Q: The target is the molybdopterin synthase sulfur carrier subunit from Betaproteobacteria: MTFNFSGSLLRFVGYRRQLAYDASTLGNALNALFADYPELRELLMDQDFAFRRTMRLAINSEVIRGDISRPLTPNDSVEIMTAISGG

The starting design is an 85-residue minibinder: PLDFKKYRKELLKRVEKSYLESIKNGDSESEFLDNTLNVFFEFKKEQEGILKKASEIEREKFKEFLGDVREEFFLEYLLKFLRAQ

A model of the two together, with the target as the first chain:
């Protein structure tokens, strides 16, 4: 699976637009990502491991909410976005 | 003509002031977020007169500028806020 980033989030992932991980669930993929980029965890997740209201994830262009046990396939693309660019 | 360098400096001052007030007042994360977003909303309202006289290209550039700066300053000051808790 791949994570995709853009805009101001790029500075928190070493300016890598795509990062690939070998993970079978969204939660396992996020844990692998946050092991590499701990500051990103602070920005995306609250203390209860829920997405902050200012952040949004999409799997294959479908916006999702909160289900980190969701299965992933090797071809899945997860986009991480801010939800504050309402303009 | 729109002066985006001047606008960026002014928005940074206002966001920092809003952040410092949130720290002083003991605002929740939700209150901090609402106050920060309101900085950009009020700034856009203040520019309405200039934007009505601007070209469509200039209005689109302002919208893109405002969205980009809002995302940048919001992430920076959210991280500052979380680390001050």
């Amino acid at each position: 699976m791949t994570f995709n980033f853009s805009g101001s989030l790029l500075r928190f992932v070493g300016y890598r637009r795509q990062l690939a991980y070998d993970a079978s669930t969204l939660g396992n993929a996020l844990n692998a990502l946050f092991a590499d980029y701990p500051e990103l965890r602070e920005l995306l997740m609250d203390q209860d491991f829920a997405f902050r209201r200012t952040m949004r994830l999409a799997i294959n262009s479908e916006v999702i909410r909160g289900d980190i046990s969701r299965p992933l396939t090797p071809n899945d693309s997860v986009e991480i976005m801010t939800a504050i660019s309402g303009g | 003509p729109l002066d985006f360098k001047k606008y960026r400096k002014e928005l940074l001052k206002r966001v920092e002031k809003s952040y410092l007030e949130s720290i002083k007042n003991g605002d929740s994360e939700s209150e901090f977020l609402d106050n920060t977003l309101n900085v950009f909303f009020e700034f856009k309202k203040e520019q309405e007169g200039i934007l009505k006289k601007a070209s469509e290209i200039e209005r689109e550039k302002f919208k893109e500028f405002l969205g980009d700066v809002r995302e940048e300053f919001f992430l920076e000051y959210l991280l500052k806020f979380l680390r001050a808790q």

Where do they meet?

A: Every structure and outcome here is computed, and none comes from an assay. The binder's third helix lies across the target's nonpolar Leu9, Phe12, Leu43 and Ile84, reaching Ser8 and Thr82 at one end and Glu39 and Glu42 at the other. Its second helix faces the target's Arg52, Arg53 and Thr54.

Q: Is a binder mutant with Lys63Asn, Arg70Tyr, Leu75His and Leu78Gly predicted to be favourable for binding?

A: It is predicted to be very unfavourable, with no reliable pose. Leu75 normally covers the target's Leu9 and Phe12, and Leu78 its Leu43. Polar histidine and helix-weakening glycine probably suit that greasy patch poorly.

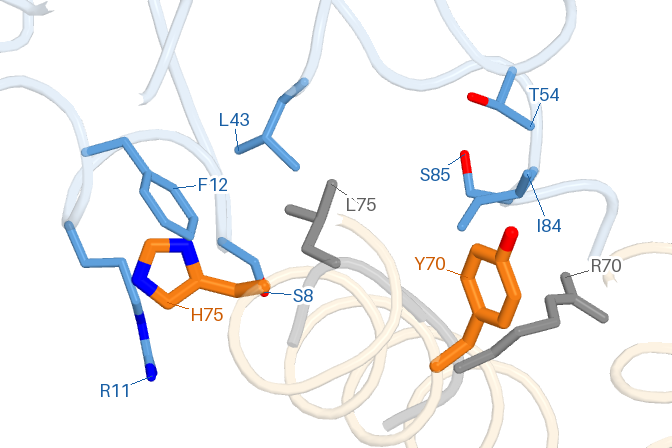
Leu75His and Arg70Tyr near target Phe12 and Ile84, overlaid on the earlier pose, with old side chains gray, new ones orange and target residues blue. In every panel, a dashed line is a polar contact in that particular model; the text goes by what most predictions agree on, which may be fewer bonds.

Q: Is Ser30Asp with Leu33Ile and Arg70Glu a downgrade?

A: No, a large predicted upgrade, and all three swaps carry forward. Where Ser30 hydrogen-bonds to target Arg53, Asp30 makes a salt bridge and a backbone hydrogen bond. Ile33 keeps leucine's contacts, and Glu70 rests against target Ile84 instead of bonding to its backbone. Acid beside arginine is a plausible gain, though no swap is isolated.

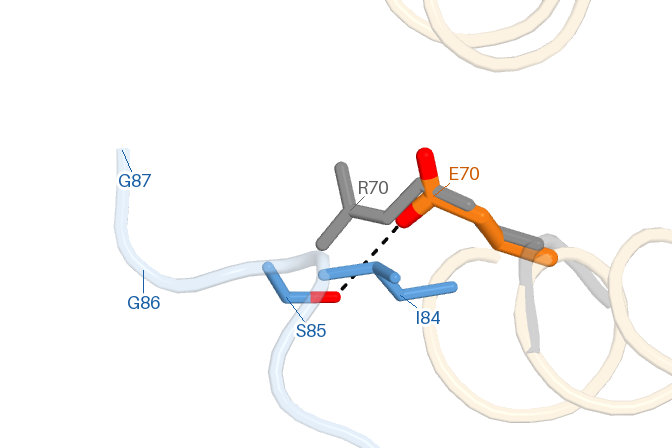
Arg70Glu beside target Ile84 and Ser85.

Q: Would Asp30Asn, Leu37Ile, Glu71Ala and Leu82Ser be expected to raise or lower binding relative to the best design so far?

A: Lower it sharply, the prediction says. Neutral Asn30 loses the salt bridge to target Arg53, and Ala71 cannot make glutamate's hydrogen bonds to target Ser8 and Thr82. The binder shifts, and new contacts with target Arg11 apparently fail to compensate.

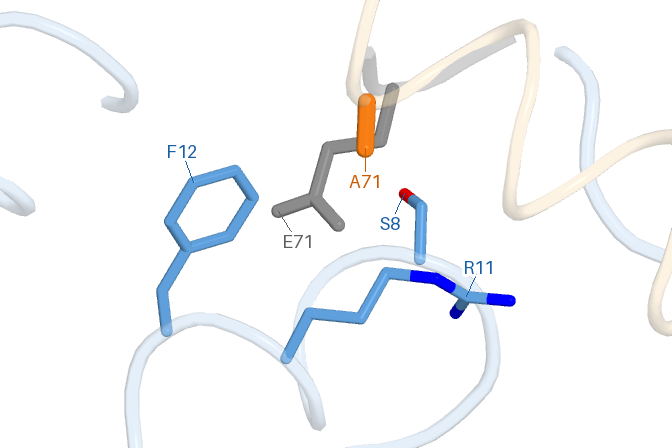
Glu71Ala near target Ser8 and Phe12, with the old binder overlaid on the new pose.

Q: Are Leu37Met, Leu79Val and Arg83Ile favourable?

A: Strongly unfavourable in the model, which finds no convincing pose. Isoleucine cannot replace Arg83's salt bridges to target Glu39 and Glu42, and valine is shorter than the Leu79 that fits against target Phe12 and Leu43. Either could contribute.

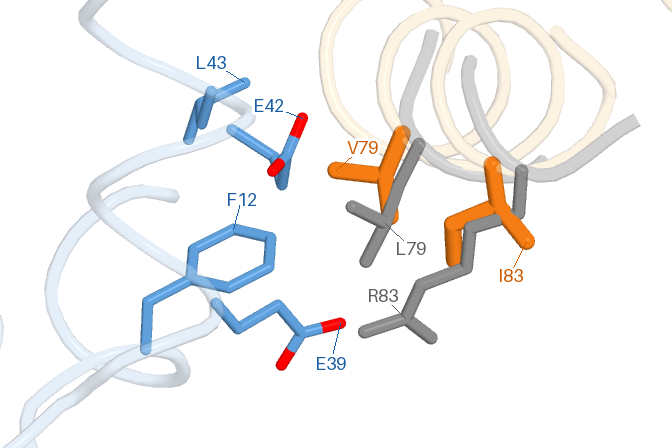
Leu79Val and Arg83Ile near target Phe12, Glu39, Glu42 and Leu43.

Q: Should Glu70Met, Glu71Gln, Leu78Ile and Leu79Met count as a downgrade?

A: Yes, a large computed downgrade. The binder docks differently: Gln71 bonds to the backbone of target Ile80 rather than Ser8, and positions 78 and 79 both leave target Leu43. Even conservative swaps can together displace a helix.

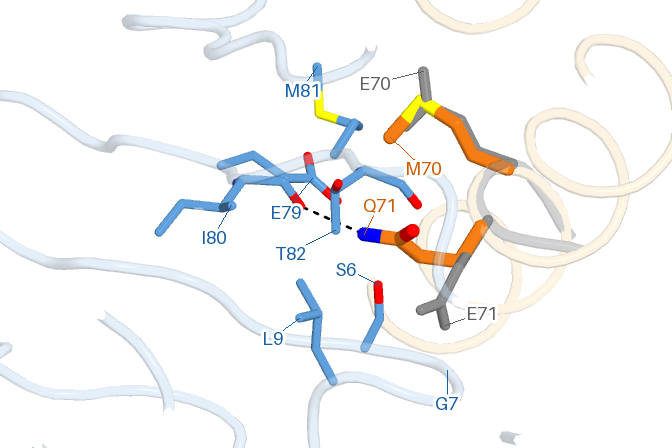
Glu71Gln and Glu70Met near target Ser6, Ile80 and Met81, with the old binder overlaid on the new pose.

Q: Are Leu37Tyr, Glu70Phe and Leu75Met predicted to raise or lower binding?

A: They are predicted to lower it greatly; no dependable pose emerges. Leu37 and Glu70 both touch target Ile84, so two aromatic rings may crowd it, while flexible methionine may fit less snugly than Leu75.

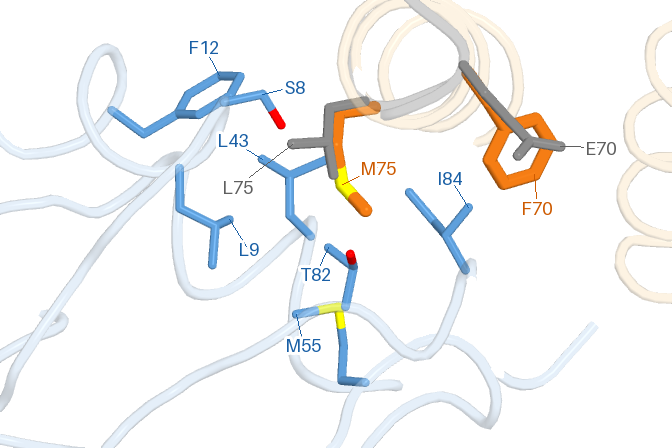
Leu75Met and Glu70Phe near target Leu9, Phe12 and Ile84.

Q: Is the mutant with Ile33Leu, Asp34Glu and Leu78Phe favourable?

A: It is predicted to be highly unfavourable. Glu34 keeps the salt bridge to target Arg53, and Phe78 reaches target Arg52 as well as Leu43. But the binder shifts, perhaps to fit the larger side chains, costing Asp30 its bonds to Arg53 and Glu71 its bond to target Ser8.

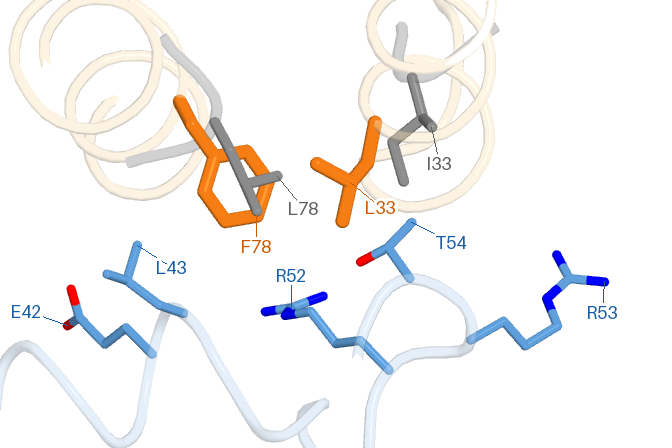
Leu78Phe and Ile33Leu near target Leu43, Arg52 and Thr54.

Q: Are Asp30Lys, Ile33Leu and Arg83Lys a downgrade?

A: Yes, a steep one in the prediction, without a trustworthy pose. Lys83 preserves its charge, but Lys30 puts a positive charge where aspartate pairs with target Arg53, making repulsion a likely contributor.

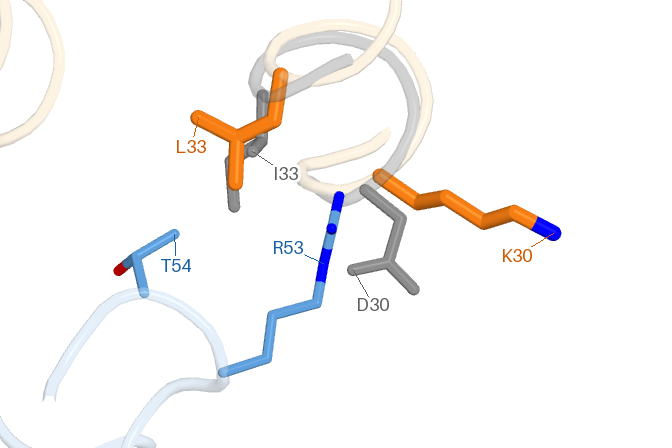
Ile33Leu and Asp30Lys near target Arg53 and Thr54, overlaid on the earlier pose.

Q: Which way would Lys63Glu, Phe74Leu and Leu78Tyr move predicted binding?

A: Far down, most likely, and the pose is uncertain. Lys63 has no lasting contact to lose. Position 74 gives up the ring lying on target Thr54 and Ile84, while tyrosine may be too bulky against target Leu43.

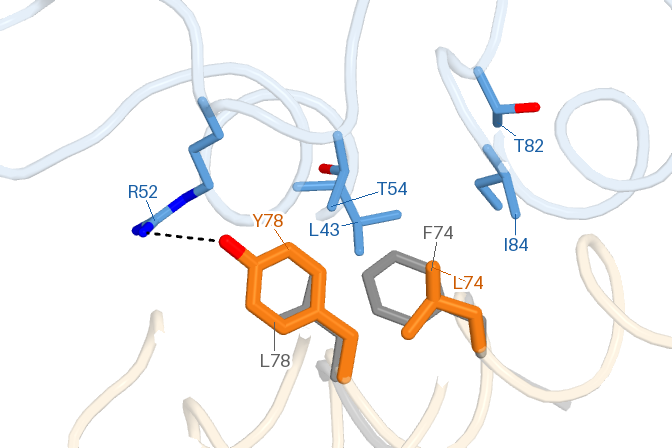
Leu78Tyr and Phe74Leu near target Leu43, Thr54 and Ile84.

Q: Are Asp34Tyr, Glu70His, Glu72Ser and Arg83Tyr expected to favour binding?

A: They are predicted to disfavour it heavily, leaving no credible pose. The tyrosines remove charge pairing at two separate places, Asp34 with target Arg53 and Arg83 with target Glu39 and Glu42, which may be too much together.

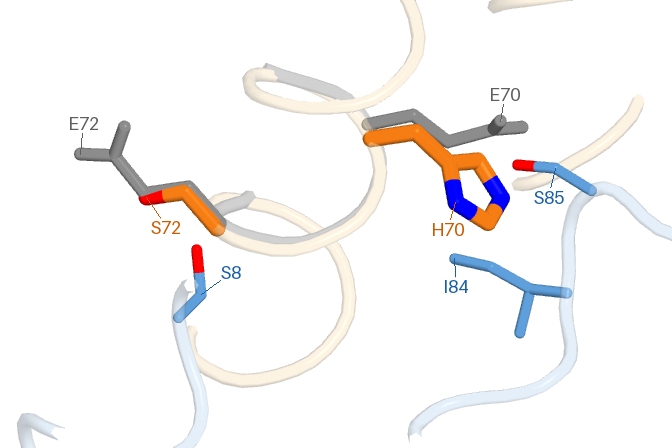
Glu70His and Glu72Ser near target Ser8 and Ile84, overlaid on the earlier pose.

Q: Is Glu71Ala with Leu75Phe and Leu79Phe a step down?

A: Yes, a big predicted step down. Both rings find nonpolar partners, with Phe75 reaching target Leu44 and Met55. However, Ala71 only grazes target Ser8 and Thr82, and Glu72 loses its backbone bond to Ser8. Added bulk seems no substitute for those hydrogen bonds.

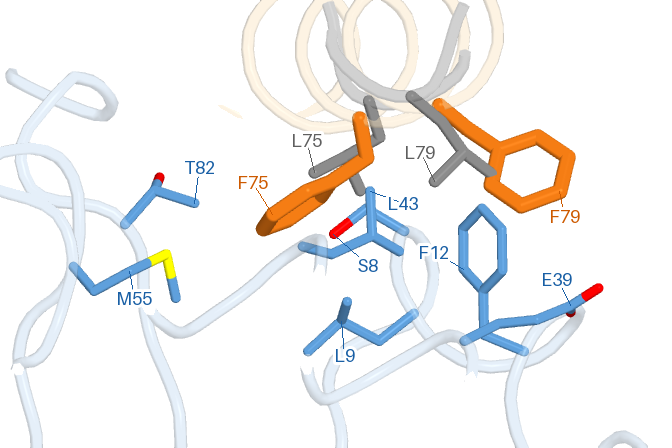
Leu75Phe and Leu79Phe near target Leu9, Phe12, Leu43 and Met55.

Q: Would Glu29Ser, Glu64Asn and Phe74Tyr be expected to raise or lower binding?

A: Lower it considerably, by the computation. Ser29 loses the salt bridge to target Arg52, and Tyr74 moves from target Thr54 and Ile84 toward Leu9, Phe12 and Leu43. The shifted pose also separates Asp30 from target Arg53. Which swap drives the shift is unclear.

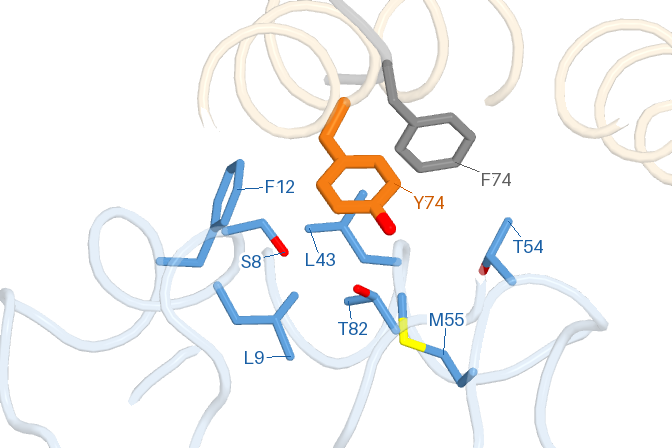
Phe74Tyr near target Leu9, Phe12 and Leu43, with the old binder overlaid on the new pose.

Q: Are Ile23Leu, Asp34Glu, Leu37Ser and Glu71Leu favourable?

A: Very unfavourable, according to the model, which cannot place the binder reliably. Leucine cannot supply Glu71's side-chain hydrogen bonds, and small, polar Ser37 probably leaves target Ile84 less covered.

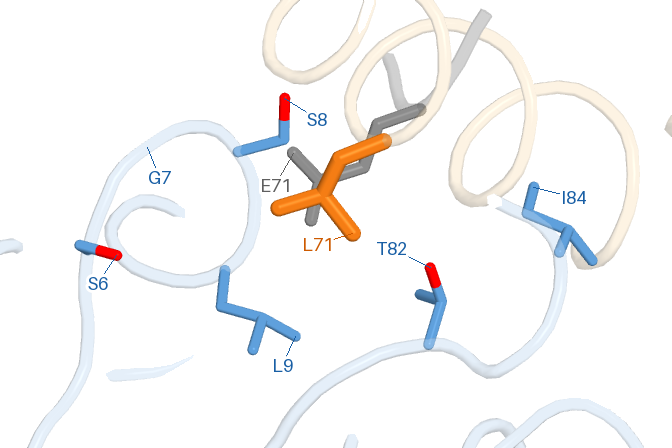
Glu71Leu near target Ser8 and Thr82.

Q: Is the mutant with Glu29Arg, Leu37Asn, Phe74Tyr and Leu82Met a downgrade?

A: Yes, a severe predicted downgrade with no settled pose. Arg29 replaces attraction to target Arg52 with likely repulsion, and Asn37 offers a polar amide to nonpolar target Ile84. The other swaps cannot be judged separately.

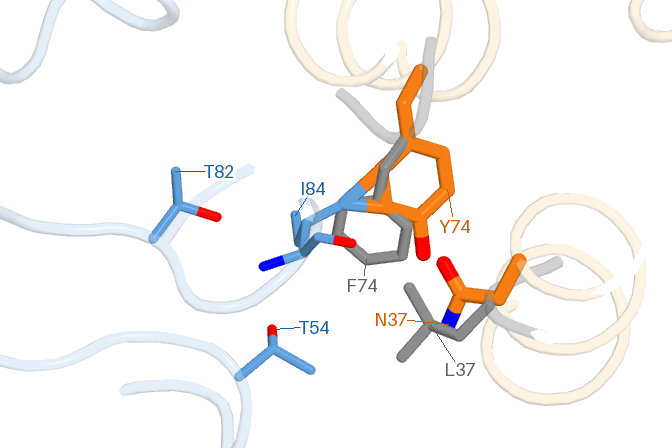
Phe74Tyr and Leu37Asn near target Thr54, Thr82 and Ile84.

Q: Would Asp34Met, Leu37Phe, Leu78Met and Leu79Val strengthen or weaken modelled binding?

A: They are expected to weaken it greatly. Positions 37, 78 and 79 keep their nonpolar partners, but Met34 drops the salt bridge to target Arg53. Asp30's backbone bond and Ile33's contact with that arginine also go, suggesting a loosened second helix.

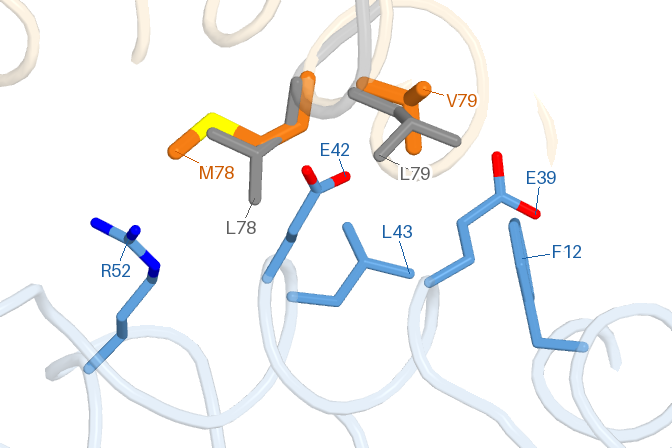
Leu79Val and Leu78Met near target Phe12 and Leu43.

Q: Are Glu72Asp, Leu75Gln and Glu76Phe expected to be good for binding?

A: They are predicted to be very bad for it, and the pose is unresolved. Gln75 puts a polar group where leucine meets target Leu9, Phe12 and Leu43, probably a costly burial. Aspartate is also a poorer helix former than glutamate.

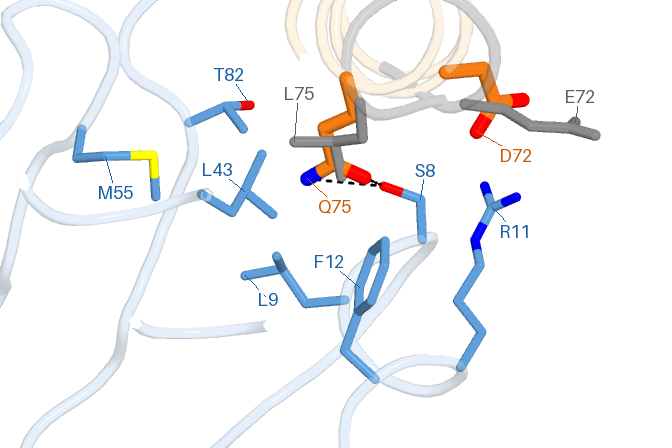
Leu75Gln and Glu72Asp near target Ser8, Leu9 and Phe12.

Q: Are Gln47Val, Glu48Lys and Arg83His a downgrade?

A: No, a predicted upgrade, and all three carry forward. His83 trades salt bridges with target Glu39 and Glu42 for a hydrogen bond to Glu42. Leu79 and Leu82 gain contacts with those glutamates, and Phe40 with target Ile84. Shorter histidine may let the helix settle, though Val47 and Lys48, without steady target contacts, could help indirectly.

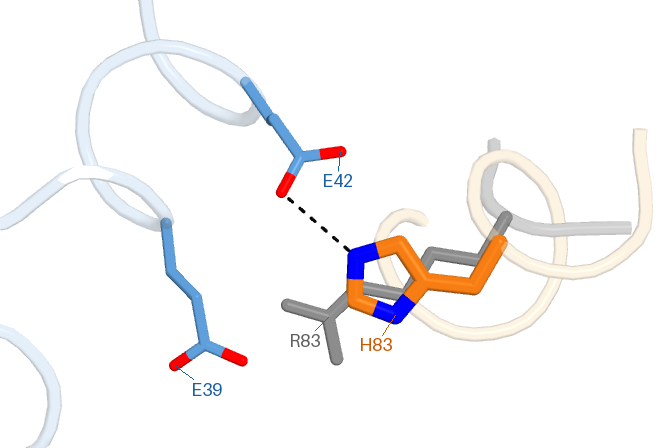
Arg83His beside target Glu39 and Glu42.

Q: Are Pro1Asn, Phe41Lys, Phe74Tyr and Ala84Ser predicted to raise or lower binding?

A: They are expected to raise it, so this becomes the best design so far. Of the four, only Tyr74 steadily touches the target. It keeps phenylalanine's packing, reaches target Thr82 and hydrogen-bonds to Thr54, although Asp30's salt bridge lapses. The hydroxyl plausibly helps, but the same swap appears in two poor mutants, so its value may depend on its companions.

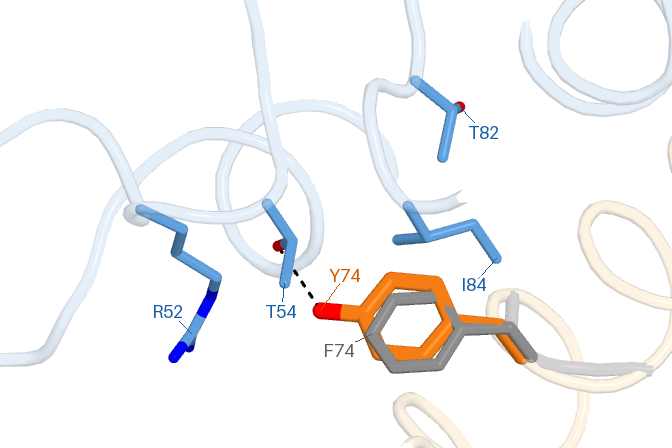
Phe74Tyr near target Thr54, Thr82 and Ile84.

Q: Are Glu29Tyr, Gly67His and Glu72His favourable?

A: Strongly unfavourable in the prediction. Tyr29 leans on target Arg52 without a salt bridge, His72 loses the backbone bond to target Ser8, and His67 only brushes the target. Leu79 also parts from target Glu39 and Glu42.

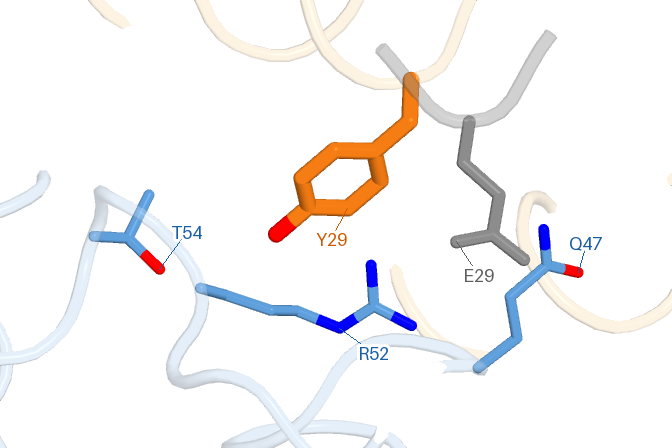
Glu29Tyr near target Gln47, Arg52 and Thr54.

Q: Which design comes out best overall?

A: The one combining Ser30Asp, Leu33Ile and Arg70Glu with Gln47Val, Glu48Lys and Arg83His, then Pro1Asn, Phe41Lys, Phe74Tyr and Ala84Ser. It is predicted to bind far better than the start, with a confidently modelled interface.

Its sequence is: NLDFKKYRKELLKRVEKSYLESIKNGDSEDEFIDNTLNVFKEFKKEVKGILKKASEIEREKFKEFLGDVEEEFYLEYLLKFLHSQ

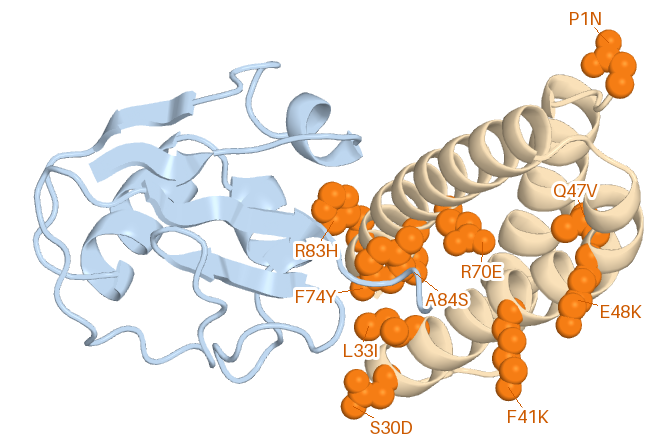
The final complex, with the target pale blue, the binder pale orange and side chains that differ from the start as orange spheres.

Q: What does this target want from a binder?

A: The predictions favour leucines at binder positions 75, 78 and 79 over the patch formed by target Leu9, Phe12 and Leu43, with Leu37, Phe40 and an aromatic ring at 74 around target Ile84. Tyrosine there can also bond to target Thr54.

Around that core, they favour acids at 29, 30 and 34, with Ile33, facing target Arg52 and Arg53. Glu71 hydrogen-bonds to target Ser8 and Thr82, and Glu72's backbone to Ser8. At the far end, Leu82 and His83 meet target Glu42, where a salt bridge appears dispensable.

They disfavour positive charge facing the arginines, polar or resized replacements for the core leucines, and loss of Glu71. Since every mutant combines several swaps, these are patterns across designs, and no single residue's contribution is established.